# Building a Minibinder for a DUF1326 Domain Protein, One Mutation at a Time

The target is a DUF1326 domain-containing protein from an unclassified member of the Acidobacteriota. Every structure here is a model, and whether a mutation helps, hurts or leaves binding unchanged was judged by computation, not by experiment.

Target sequence: MLSAVALCIPTTGQMAGKPAPAKAAAGGTPWSYDATYIEACSCHLFCPCYFNTQAEHPYCEFQMAIRVNNGKVGTVPLNGAKFWLTGDLGEHWGDQHKSPWLVVTFDPATTQEQRDAIVKILPKLYPTDFGKVDVDEAAISWSVRGTEARAKLANGKGEMVLEQFKGNDGGRSVLHNVKYWTAAKNDGFVMYKSKVHRWEGFGHKFSYSGRNAFTIRIESSGTL

Starting binder sequence: QHHHHHDYHITREQMKVFLRLFHKYLRKLGYKLSDFPPGSPLTDLEVNLFEKMLNKFFEYLEINNGKVSEEDDDEDDEKFFKFFEQ

Predicted starting complex, target first:
């Protein structure tokens, strides 16, 4: 039986000049990642890709504003780091592991070591090959309060304003038992609808409202 | 009954049941599935109907202790549709 997921990169043994952390098996760099997401996509509520319902959508234009609660890659701590992902997953991210483009925007408070570390774990979190990747830097406003989640890039390129999907009596609606990409755990998708889900930069532009959005906290770990 | 901060919880499996019920209800209303090709936006009416039915489905799940038929069965499905239309 073949594993259909190519998530592992072969390691050549122990890292030269640096002791492997206690979790590392033969020659890998351990990492851990506990982060909270504000995420919006171009689909209406319950994007079919959550359910493996076939690639009936030829695109998924998304944004993720991410705050790392706790995390580490080797000896590089990620606690408090903020970064932003914008892209299009395209039609074939699930079956061919290919997506058209990604922009990674780091908050200026992140160190170069943190940026390098995040870039190393992104393929473990999102196992799809983006055809074009751009890197940018901008201050990230990030807020989840009451019934609203907001995130904005200070350079004006990206913004999300999300309104909680309201139940009959104003409570949250939370989707469980759905895996978020490769994450080991999550605390459920708290459902929102976008009031604003817009991007303009690096030759890409989109703007959506009334579309699928959520907040989620994930935990994941592994070995590079 | 008035519930200000009542959270609704739904599993992936329950959501699949809801999506099947929503599409079945659309067919009862005369929509054809070919009118919903991949990537096409829903009309405002269809979005409004989706959200209203989803809220009623949350209530239906609570009344039935999270139990809903996963099978496409006209009798069971009609119970939900009647609950929604009340």
């Amino acid at each position: 039986m073949l594993s259909a997921v190519a998530l592992c990169i072969p390691t050549t043994g122990q890292m030269a000049g640096k002791p492997a952390p206690a979790k590392a098996a033969a020659g890998g760099t351990p990492w851990s990642y506990d982060a909270t997401y504000i995420e919006a996509c171009s689909c209406h509520l319950f994007c079919p890709c959550y359910f493996n319902t076939q690639a009936e959508h030829p695109y998924c234009e998304f944004q993720m504003a991410i705050r790392v609660n706790n995390g580490k890659v080797g000896t590089v701590p990620l606690n408090g780091a903020k970064f932003w992902l914008t892209g299009d997953l395209g039609e074939h991210w699930g079956d061919q592991h290919k997506s058209p483009w990604l922009v990674v925007t780091f908050d200026p408070a992140t160190t170069q070591e943190q940026r390098d570390a995040i870039v190393k774990i992104l393929p473990k979190l999102y196992p799809t090959d983006f055809g074009k990747v751009d890197v940018d830097e901008a201050a990230i406003s990030w807020s989840v309060r009451g019934t609203e989640a907001r995130a904005k890039l200070a350079n004006g390129k990206g913004e999300m304003v999300l309104e909680q999907f309201k139940g009959n009596d104003g409570g949250r609606s939370v989707l469980h038992n759905v895996k978020y990409w490769t994450a080991a755990k999550n605390d459920g998708f708290v459902m929102y609808k976008s009031k604003v889900h817009r991007w303009e930069g690096f030759g890409h532009k989109f703007s959506y409202s009334g579309r699928n959005a959520f907040t989620i906290r994930i935990e994941s770990s592994g070995t590079l | 009954q008035h519930h200000h901060h009542h959270d609704y919880h739904i599993t992936r499996e329950q959501m699949k049941v809801f999506l099947r019920l929503f599409h079945k209800y659309l067919r009862k209303l005369g929509y054809k599935l070919s009118d919903f090709p991949p990537g096409s936006p829903l009309t405002d009416l269809e979005v409004n109907l989706f959200e209203k039915m989803l809220n009623k489905f949350f209530e239906y799940l609570e009344i039935n202790n999270g139990k809903v038929s996963e099978e496409d069965d006209d009798e069971d499905d009609e119970k939900f549709f009647k609950f929604f239309e009340q």

## 1. K28R

The first variant changes K28, on the binder's first helix, to arginine. It ranks about level with the parent sequence, which stays in place. Neither side chain makes a steady contact with the target. The swap also keeps the positive charge, so there is little reason to expect a shift in predicted binding.

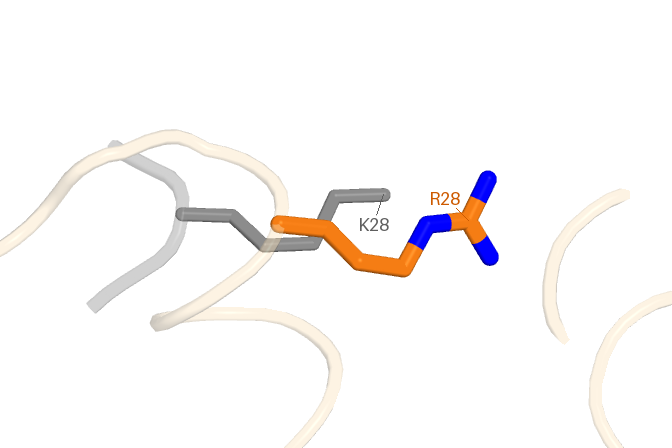
K28R in close-up, with the old side chain in gray and the new one in orange; no target residue (blue) is near enough to be drawn. Throughout, dashed lines are the polar contacts of just the one model drawn; the text follows the consensus of the predictions, so the two can differ.

## 2. K16M

K16 sits on the same helix, but against the target, and here it becomes methionine. The variant outperforms the parent in silico, and K16M is carried forward. Both side chains pack against the target's F51. Methionine is uncharged and nonpolar, which probably suits an aromatic neighbor better than lysine does. Elsewhere, binder V47 gains a contact with target H44, while N55 loses one with G167.

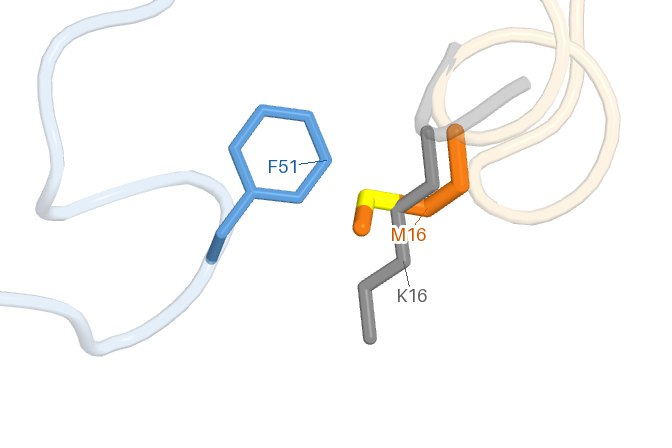
K16M in close-up, beside target residue F51.

## 3. L21Y

This mutation puts a tyrosine at L21, further along helix 1. The variant scores about the same as the parent, which is kept. Position 21 has no steady target contact before or after, so the new ring and hydroxyl find nothing to work with. Nearby, L19 stops packing against the target's F51, a loss that does not show in the ranking.

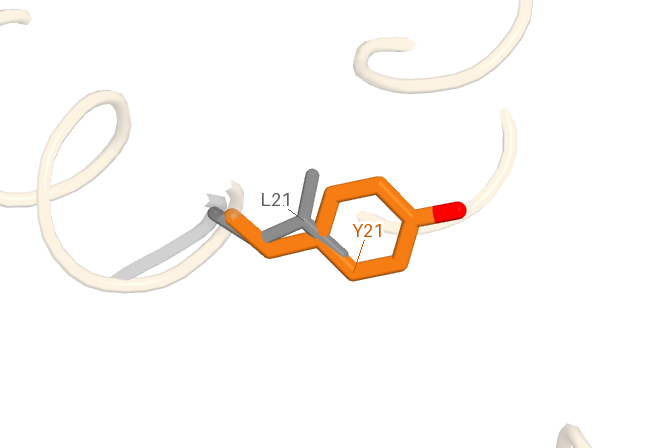
L21Y in close-up, with no target residue near enough to be drawn.

## 4. H5N + F58Y

Two mutations arrive together: H5N in the binder's N-terminal loop and F58Y on its second helix. The pair ranks far better than the parent, and both are carried forward. F58 packed against target F165 and S173; Y58 keeps S173 and adds a hydrogen bond to it, something phenylalanine's side chain cannot do. H5 only grazed G171, and N5 has no steady contact. The binder also shifts on the target, with Y8 gaining a hydrogen bond to D169 and D7 giving up one to the backbone of R172. The new tyrosine bond may contribute, but the two mutations were never separated.

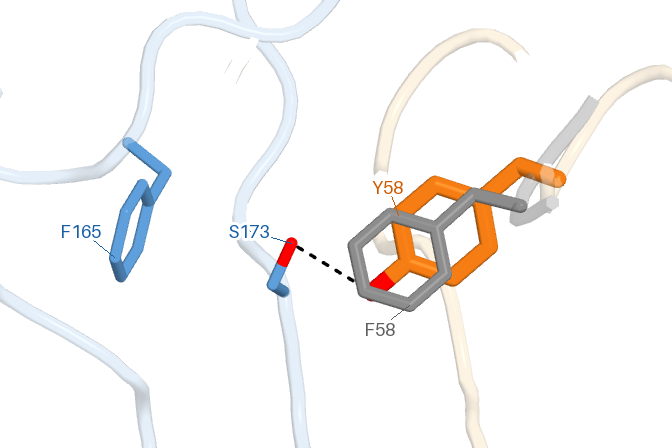
F58Y in close-up, with target residues F165 and S173.

## 5. K28R, on the new parent

K28R returns, now in the company of K16M, H5N and F58Y. Once more the variant is predicted to bind about as well as its parent, which is retained. The position still has no steady contact with the target, and one positive side chain has again replaced another.

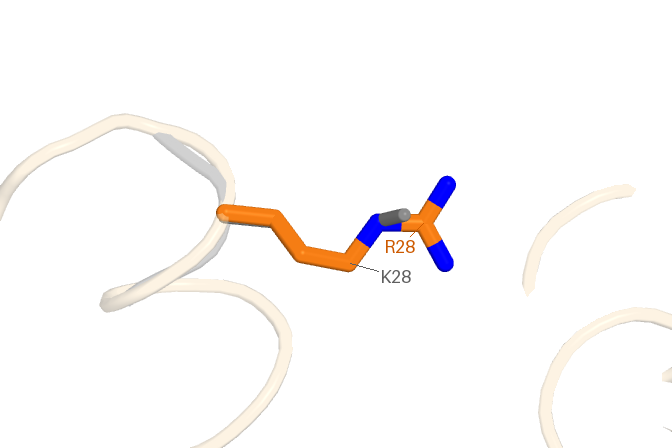
K28R on the new parent in close-up, with no target residue near enough to be drawn.

## 6. Y8G + P37N

Y8G strips the side chain from a residue on the binder's edge strand, and P37N alters the loop after helix 1. Together they rank far worse, so neither is kept. In the parent, Y8 packs against target residues G167, D169, G171 and R172, hydrogen-bonds to D169, and pairs backbone to backbone with R172 and V174. P37 merely brushes R211. The variant's binding mode is not predicted reliably, so its contacts cannot be compared. Losing the large tyrosine side chain is a plausible cause, though P37N was not tested apart from it.

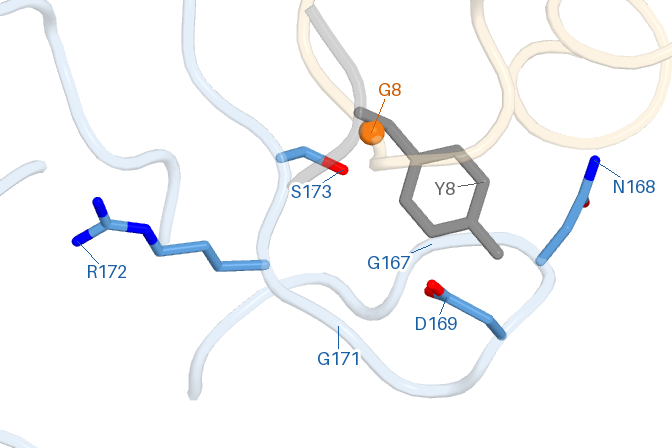
Y8G in close-up, with target residues G167, N168, D169, G171, R172 and S173.

## 7. E51S

Here E51, on helix 2, becomes serine. The variant scores far below the parent, and the mutation is dropped. E51 forms a salt bridge with the target's K193, hydrogen-bonds to the backbone of K166, and packs against F165 and K166. Serine is shorter and has no charge, so it cannot form that salt bridge. With no dependable placement for the variant, however, the contacts cannot show whether this loss accounts for so large a drop.

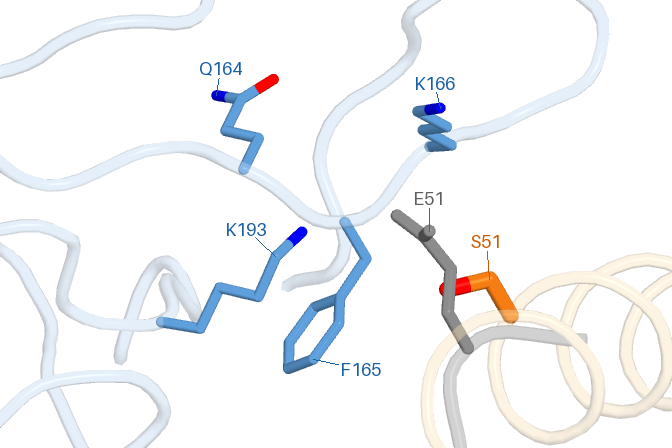
E51S in close-up, with target residues Q164, F165, K166 and K193.

## 8. H9T + V47F

This variant joins H9T, on the edge strand, to V47F, on helix 2. It is predicted to bind far worse than the parent, which remains. T9 still packs against target H176 but loses the hydrogen bond to it. F47 keeps L45 and K193 and picks up F165, yet gives up G210. Around them, E46 loses its hydrogen bond to H44 and F50 its contact with M191. Phenylalanine's extra bulk may disturb these neighbors, but this result alone cannot divide the blame.

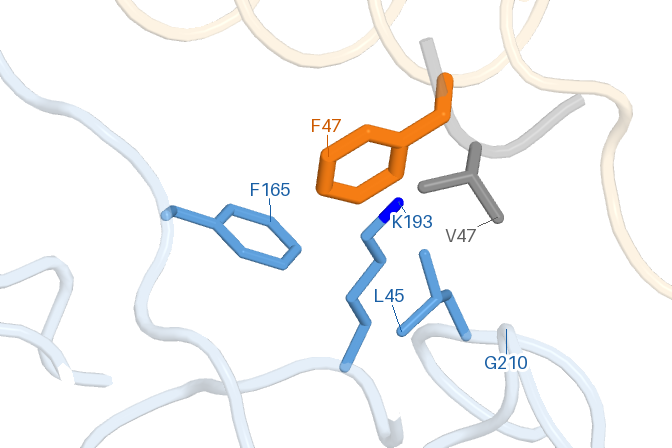
V47F in close-up, with target residues L45, F165, K193 and G210.

## 9. H9T

Now H9T is tried alone. It ranks about level with the parent, which does not change. The hydrogen bond to target H176 goes again while the packing stays, so that bond seems dispensable in the model. The result also suggests that the steep fall of the previous pair depended on V47F, either by itself or in combination with H9T.

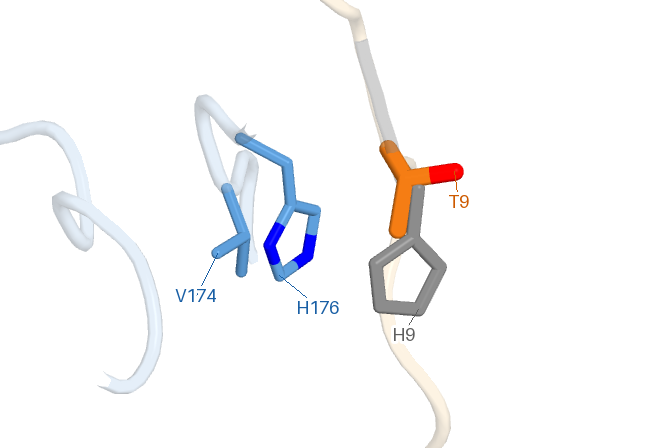
H9T in close-up, with target residues V174 and H176.

## 10. M15V

M15, on helix 1, becomes the smaller valine. The variant ranks far worse, and methionine stays. M15 packs against the target's L175 and M191; V15 contacts F46 and F51 instead, and the whole binder shifts. Valine is nonpolar too, so size is the likelier problem: the shorter side chain may not fill the same space. V47 also loses its contacts with K193 and G210.

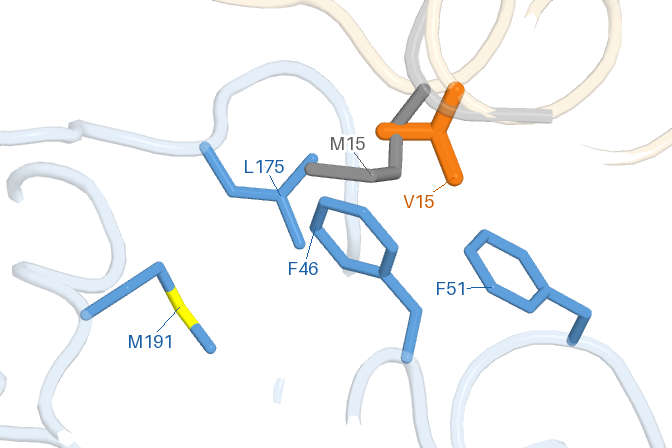
M15V in close-up, with target residues F46, F51, L175 and M191.

## 11. H6I

H6, in the N-terminal loop, is replaced by isoleucine. Predicted binding is essentially unchanged, and the parent is kept. The histidine's hydrogen bond to target D169 disappears, leaving I6 with only light touches on D169, G171 and R172. Meanwhile D7 gains a hydrogen bond to the backbone of R172, and H9 packs against V174. Those gains may offset the loss.

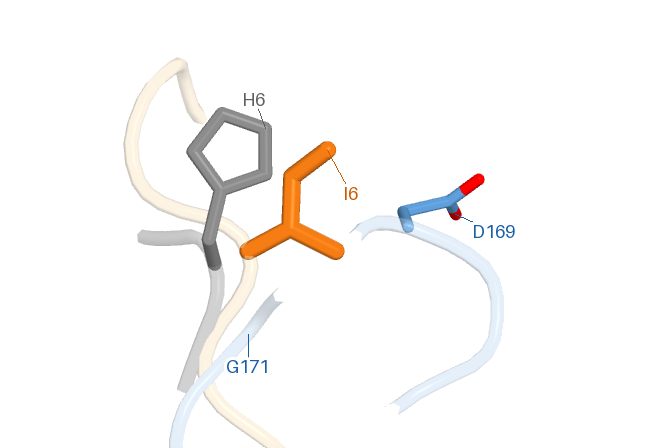
H6I in close-up, with target residues D169 and G171.

## 12. G39L

G39 lies in the loop leading into helix 2, and this mutation gives it a leucine side chain. The variant falls far below the parent in the ranking and is set aside. G39 only skims target S209, whereas L39 packs against F46. That nonpolar contact comes with losses: E46 no longer hydrogen-bonds to H44, V47 leaves G210, and F50 leaves M191. Leucine's added bulk may be what disrupts the surrounding fit.

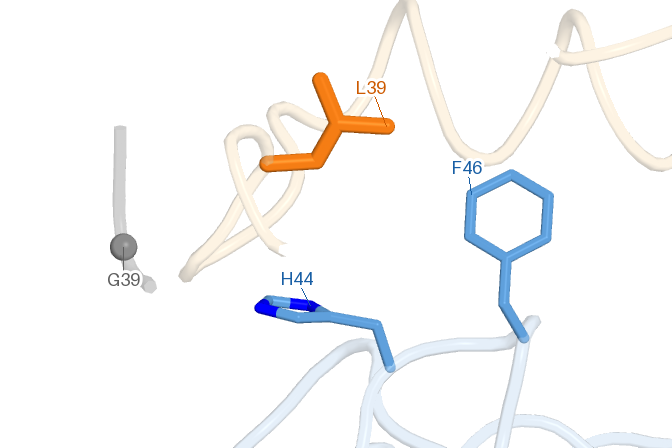
G39L in close-up, the old binder laid onto the new pose, with target residues H44 and F46.

## 13. N55P + Y58L

Two helix 2 positions change at once, N55 to proline and Y58 to leucine. The pair is predicted to weaken binding greatly, and the parent stands. P55 loses the hydrogen bond to the backbone of target K166, and L58 loses the one to S173, as neither new side chain can form such a bond. The binder also shifts, and M15 gives up L175 and M191. Which mutation matters more cannot be told from the pair.

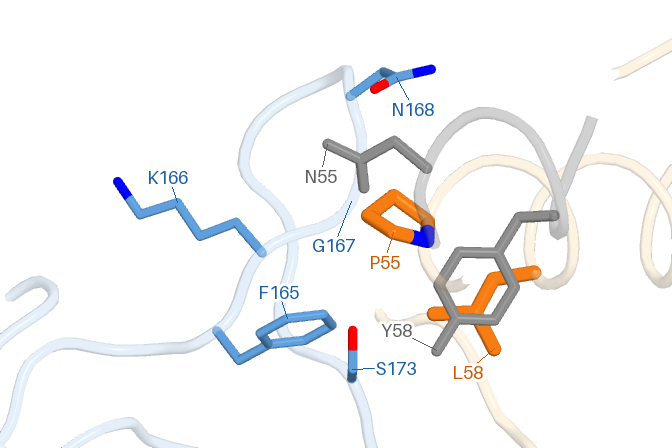
N55P and Y58L in close-up, with target residues F165, K166, G167, N168 and S173.

## 14. N55R

Position 55 is now tested alone, with arginine. The variant ranks worse than the parent, though not drastically so, and asparagine remains. R55 keeps the hydrogen bond to the backbone of K166 and even packs against more of the target: F165, G167 and N168. Still, the binder shifts and M15 again loses L175 and M191. One possible reason is that a large, positive side chain sits poorly beside the target's own positive K166.

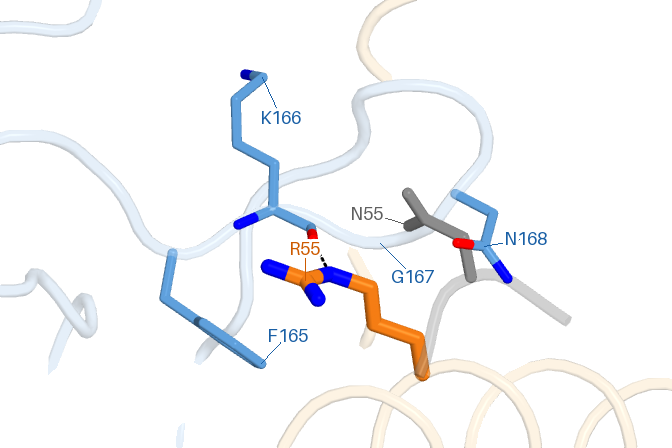
N55R in close-up, with target residues F165, K166, G167 and N168.

## 15. T43I

T43, on helix 2, becomes isoleucine. This variant scores above the parent, and T43I joins the mutations carried forward. Its direct contacts hardly explain why: T43 lightly touches target S209 and G210, and I43 adds a similar touch on R211. Elsewhere, D7 gains a hydrogen bond to the backbone of R172 and L33 packs against E56, but F50 loses M191 and N55 loses G167.

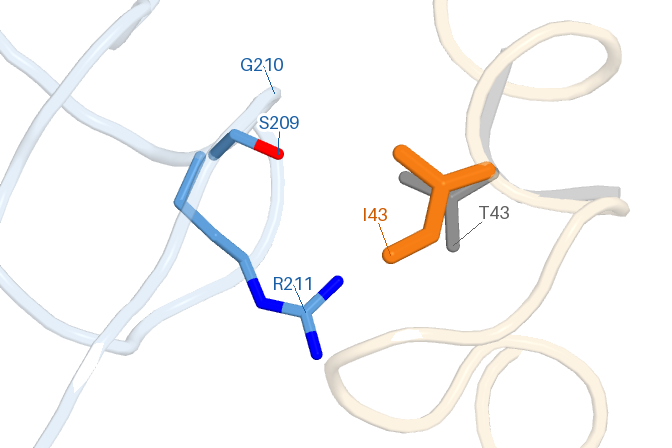
T43I in close-up, with target residues S209, G210 and R211.

## 16. T11V + R12Q

T11V, on the edge strand, is paired with R12Q, at the start of helix 1. Together they rank far worse, and both are discarded. V11 makes the same light contacts as T11. Q12 loses the hydrogen bond to the backbone of target Y50 and the packing against N177, while keeping F51 and V178. Glutamine is shorter than arginine and uncharged, which may explain the lost reach, though the mutations were not tested singly.

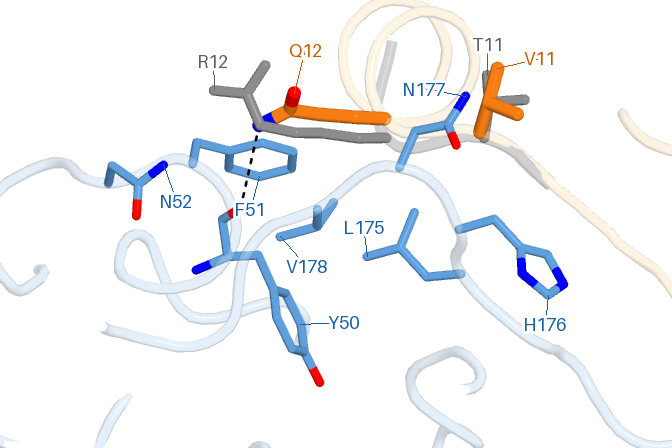
R12Q and T11V in close-up, with target residues Y50, F51, N52, L175, H176, N177 and V178.

## 17. Q1W

The binder's first residue, Q1, becomes tryptophan. The variant performs on a par with the parent in silico, so nothing is carried forward. Neither side chain holds a steady contact with the target. A large aromatic ring offers no evident benefit where it has no lasting partner.

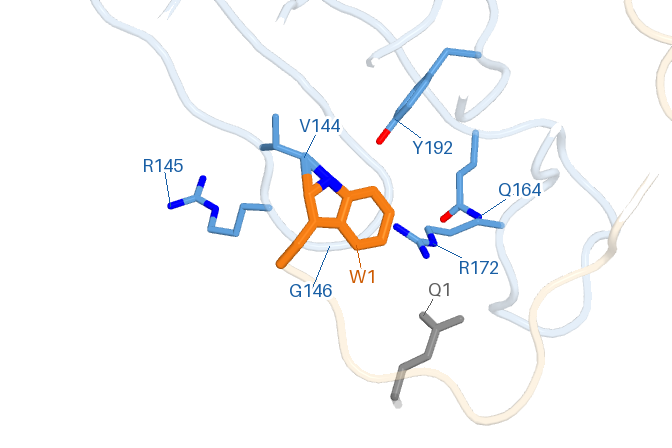
Q1W in close-up, the old binder laid onto the new pose, with target residues V144, R145, G146, Q164, R172 and Y192.

## 18. E51A

The last variant revisits E51, this time with alanine. It ranks about the same as the parent, which is retained. A51 loses the salt bridge with target K193 and the hydrogen bond to the backbone of K166, but still packs against F165. Those polar contacts therefore do not look essential, and their loss alone is a poor explanation for serine's steep drop. Alanine's nonpolar character may suit F165 better, although serine was tested before T43I was present.

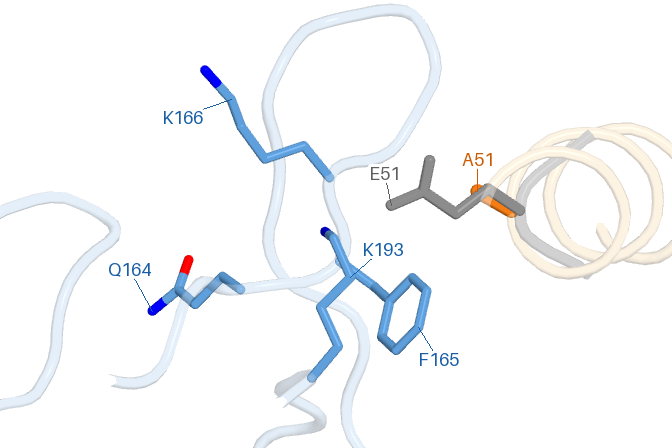
E51A in close-up, with target residues Q164, F165, K166 and K193.

## The final design

The best design overall carries K16M, H5N, F58Y and T43I, and ranks far better than the starting binder.

Final binder sequence: QHHHNHDYHITREQMMVFLRLFHKYLRKLGYKLSDFPPGSPLIDLEVNLFEKMLNKFYEYLEINNGKVSEEDDDEDDEKFFKFFEQ

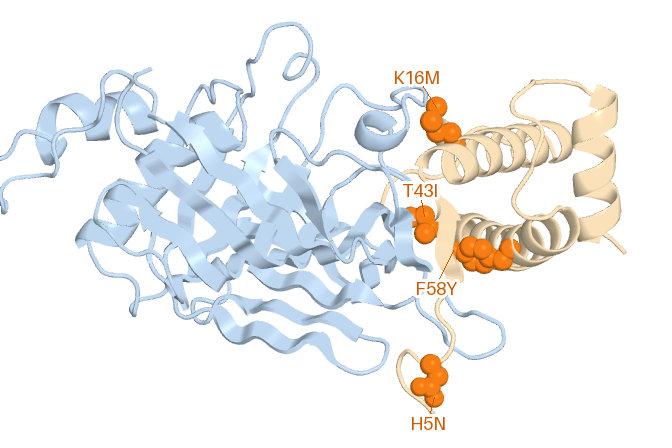
The whole final complex, with the target in pale blue, the binder in pale orange, and the side chains that differ from the start as orange spheres.

## What this target wants from a binder

The predictions favor an edge strand, Y8 to I10, paired with the target's R172, V174 and H176. Keeping tyrosine at 8 looks prudent, though its removal was tested only alongside P37N. H6 and H9 tolerate the changes tried.

On helix 1, the target's F51 favors nonpolar partners: methionine outranks lysine at 16, and at 15 methionine's length appears to matter, since valine does badly. Arginine at 12 is worth keeping, with the caveat that R12Q came with T11V.

On helix 2, asparagine suits 55 better than arginine. Tyrosine at 58 can hydrogen-bond to S173, but its value was never isolated. Position 51 accepts glutamate or alanine, while serine is best avoided. Isoleucine is favored at 43, for reasons the contacts leave open.

Extra bulk is a risk in tight spots, as with leucine at 39 and, probably, phenylalanine at 47. Positions 1, 21 and 28 lack steady contacts, and the changes tried there bring no predicted gain.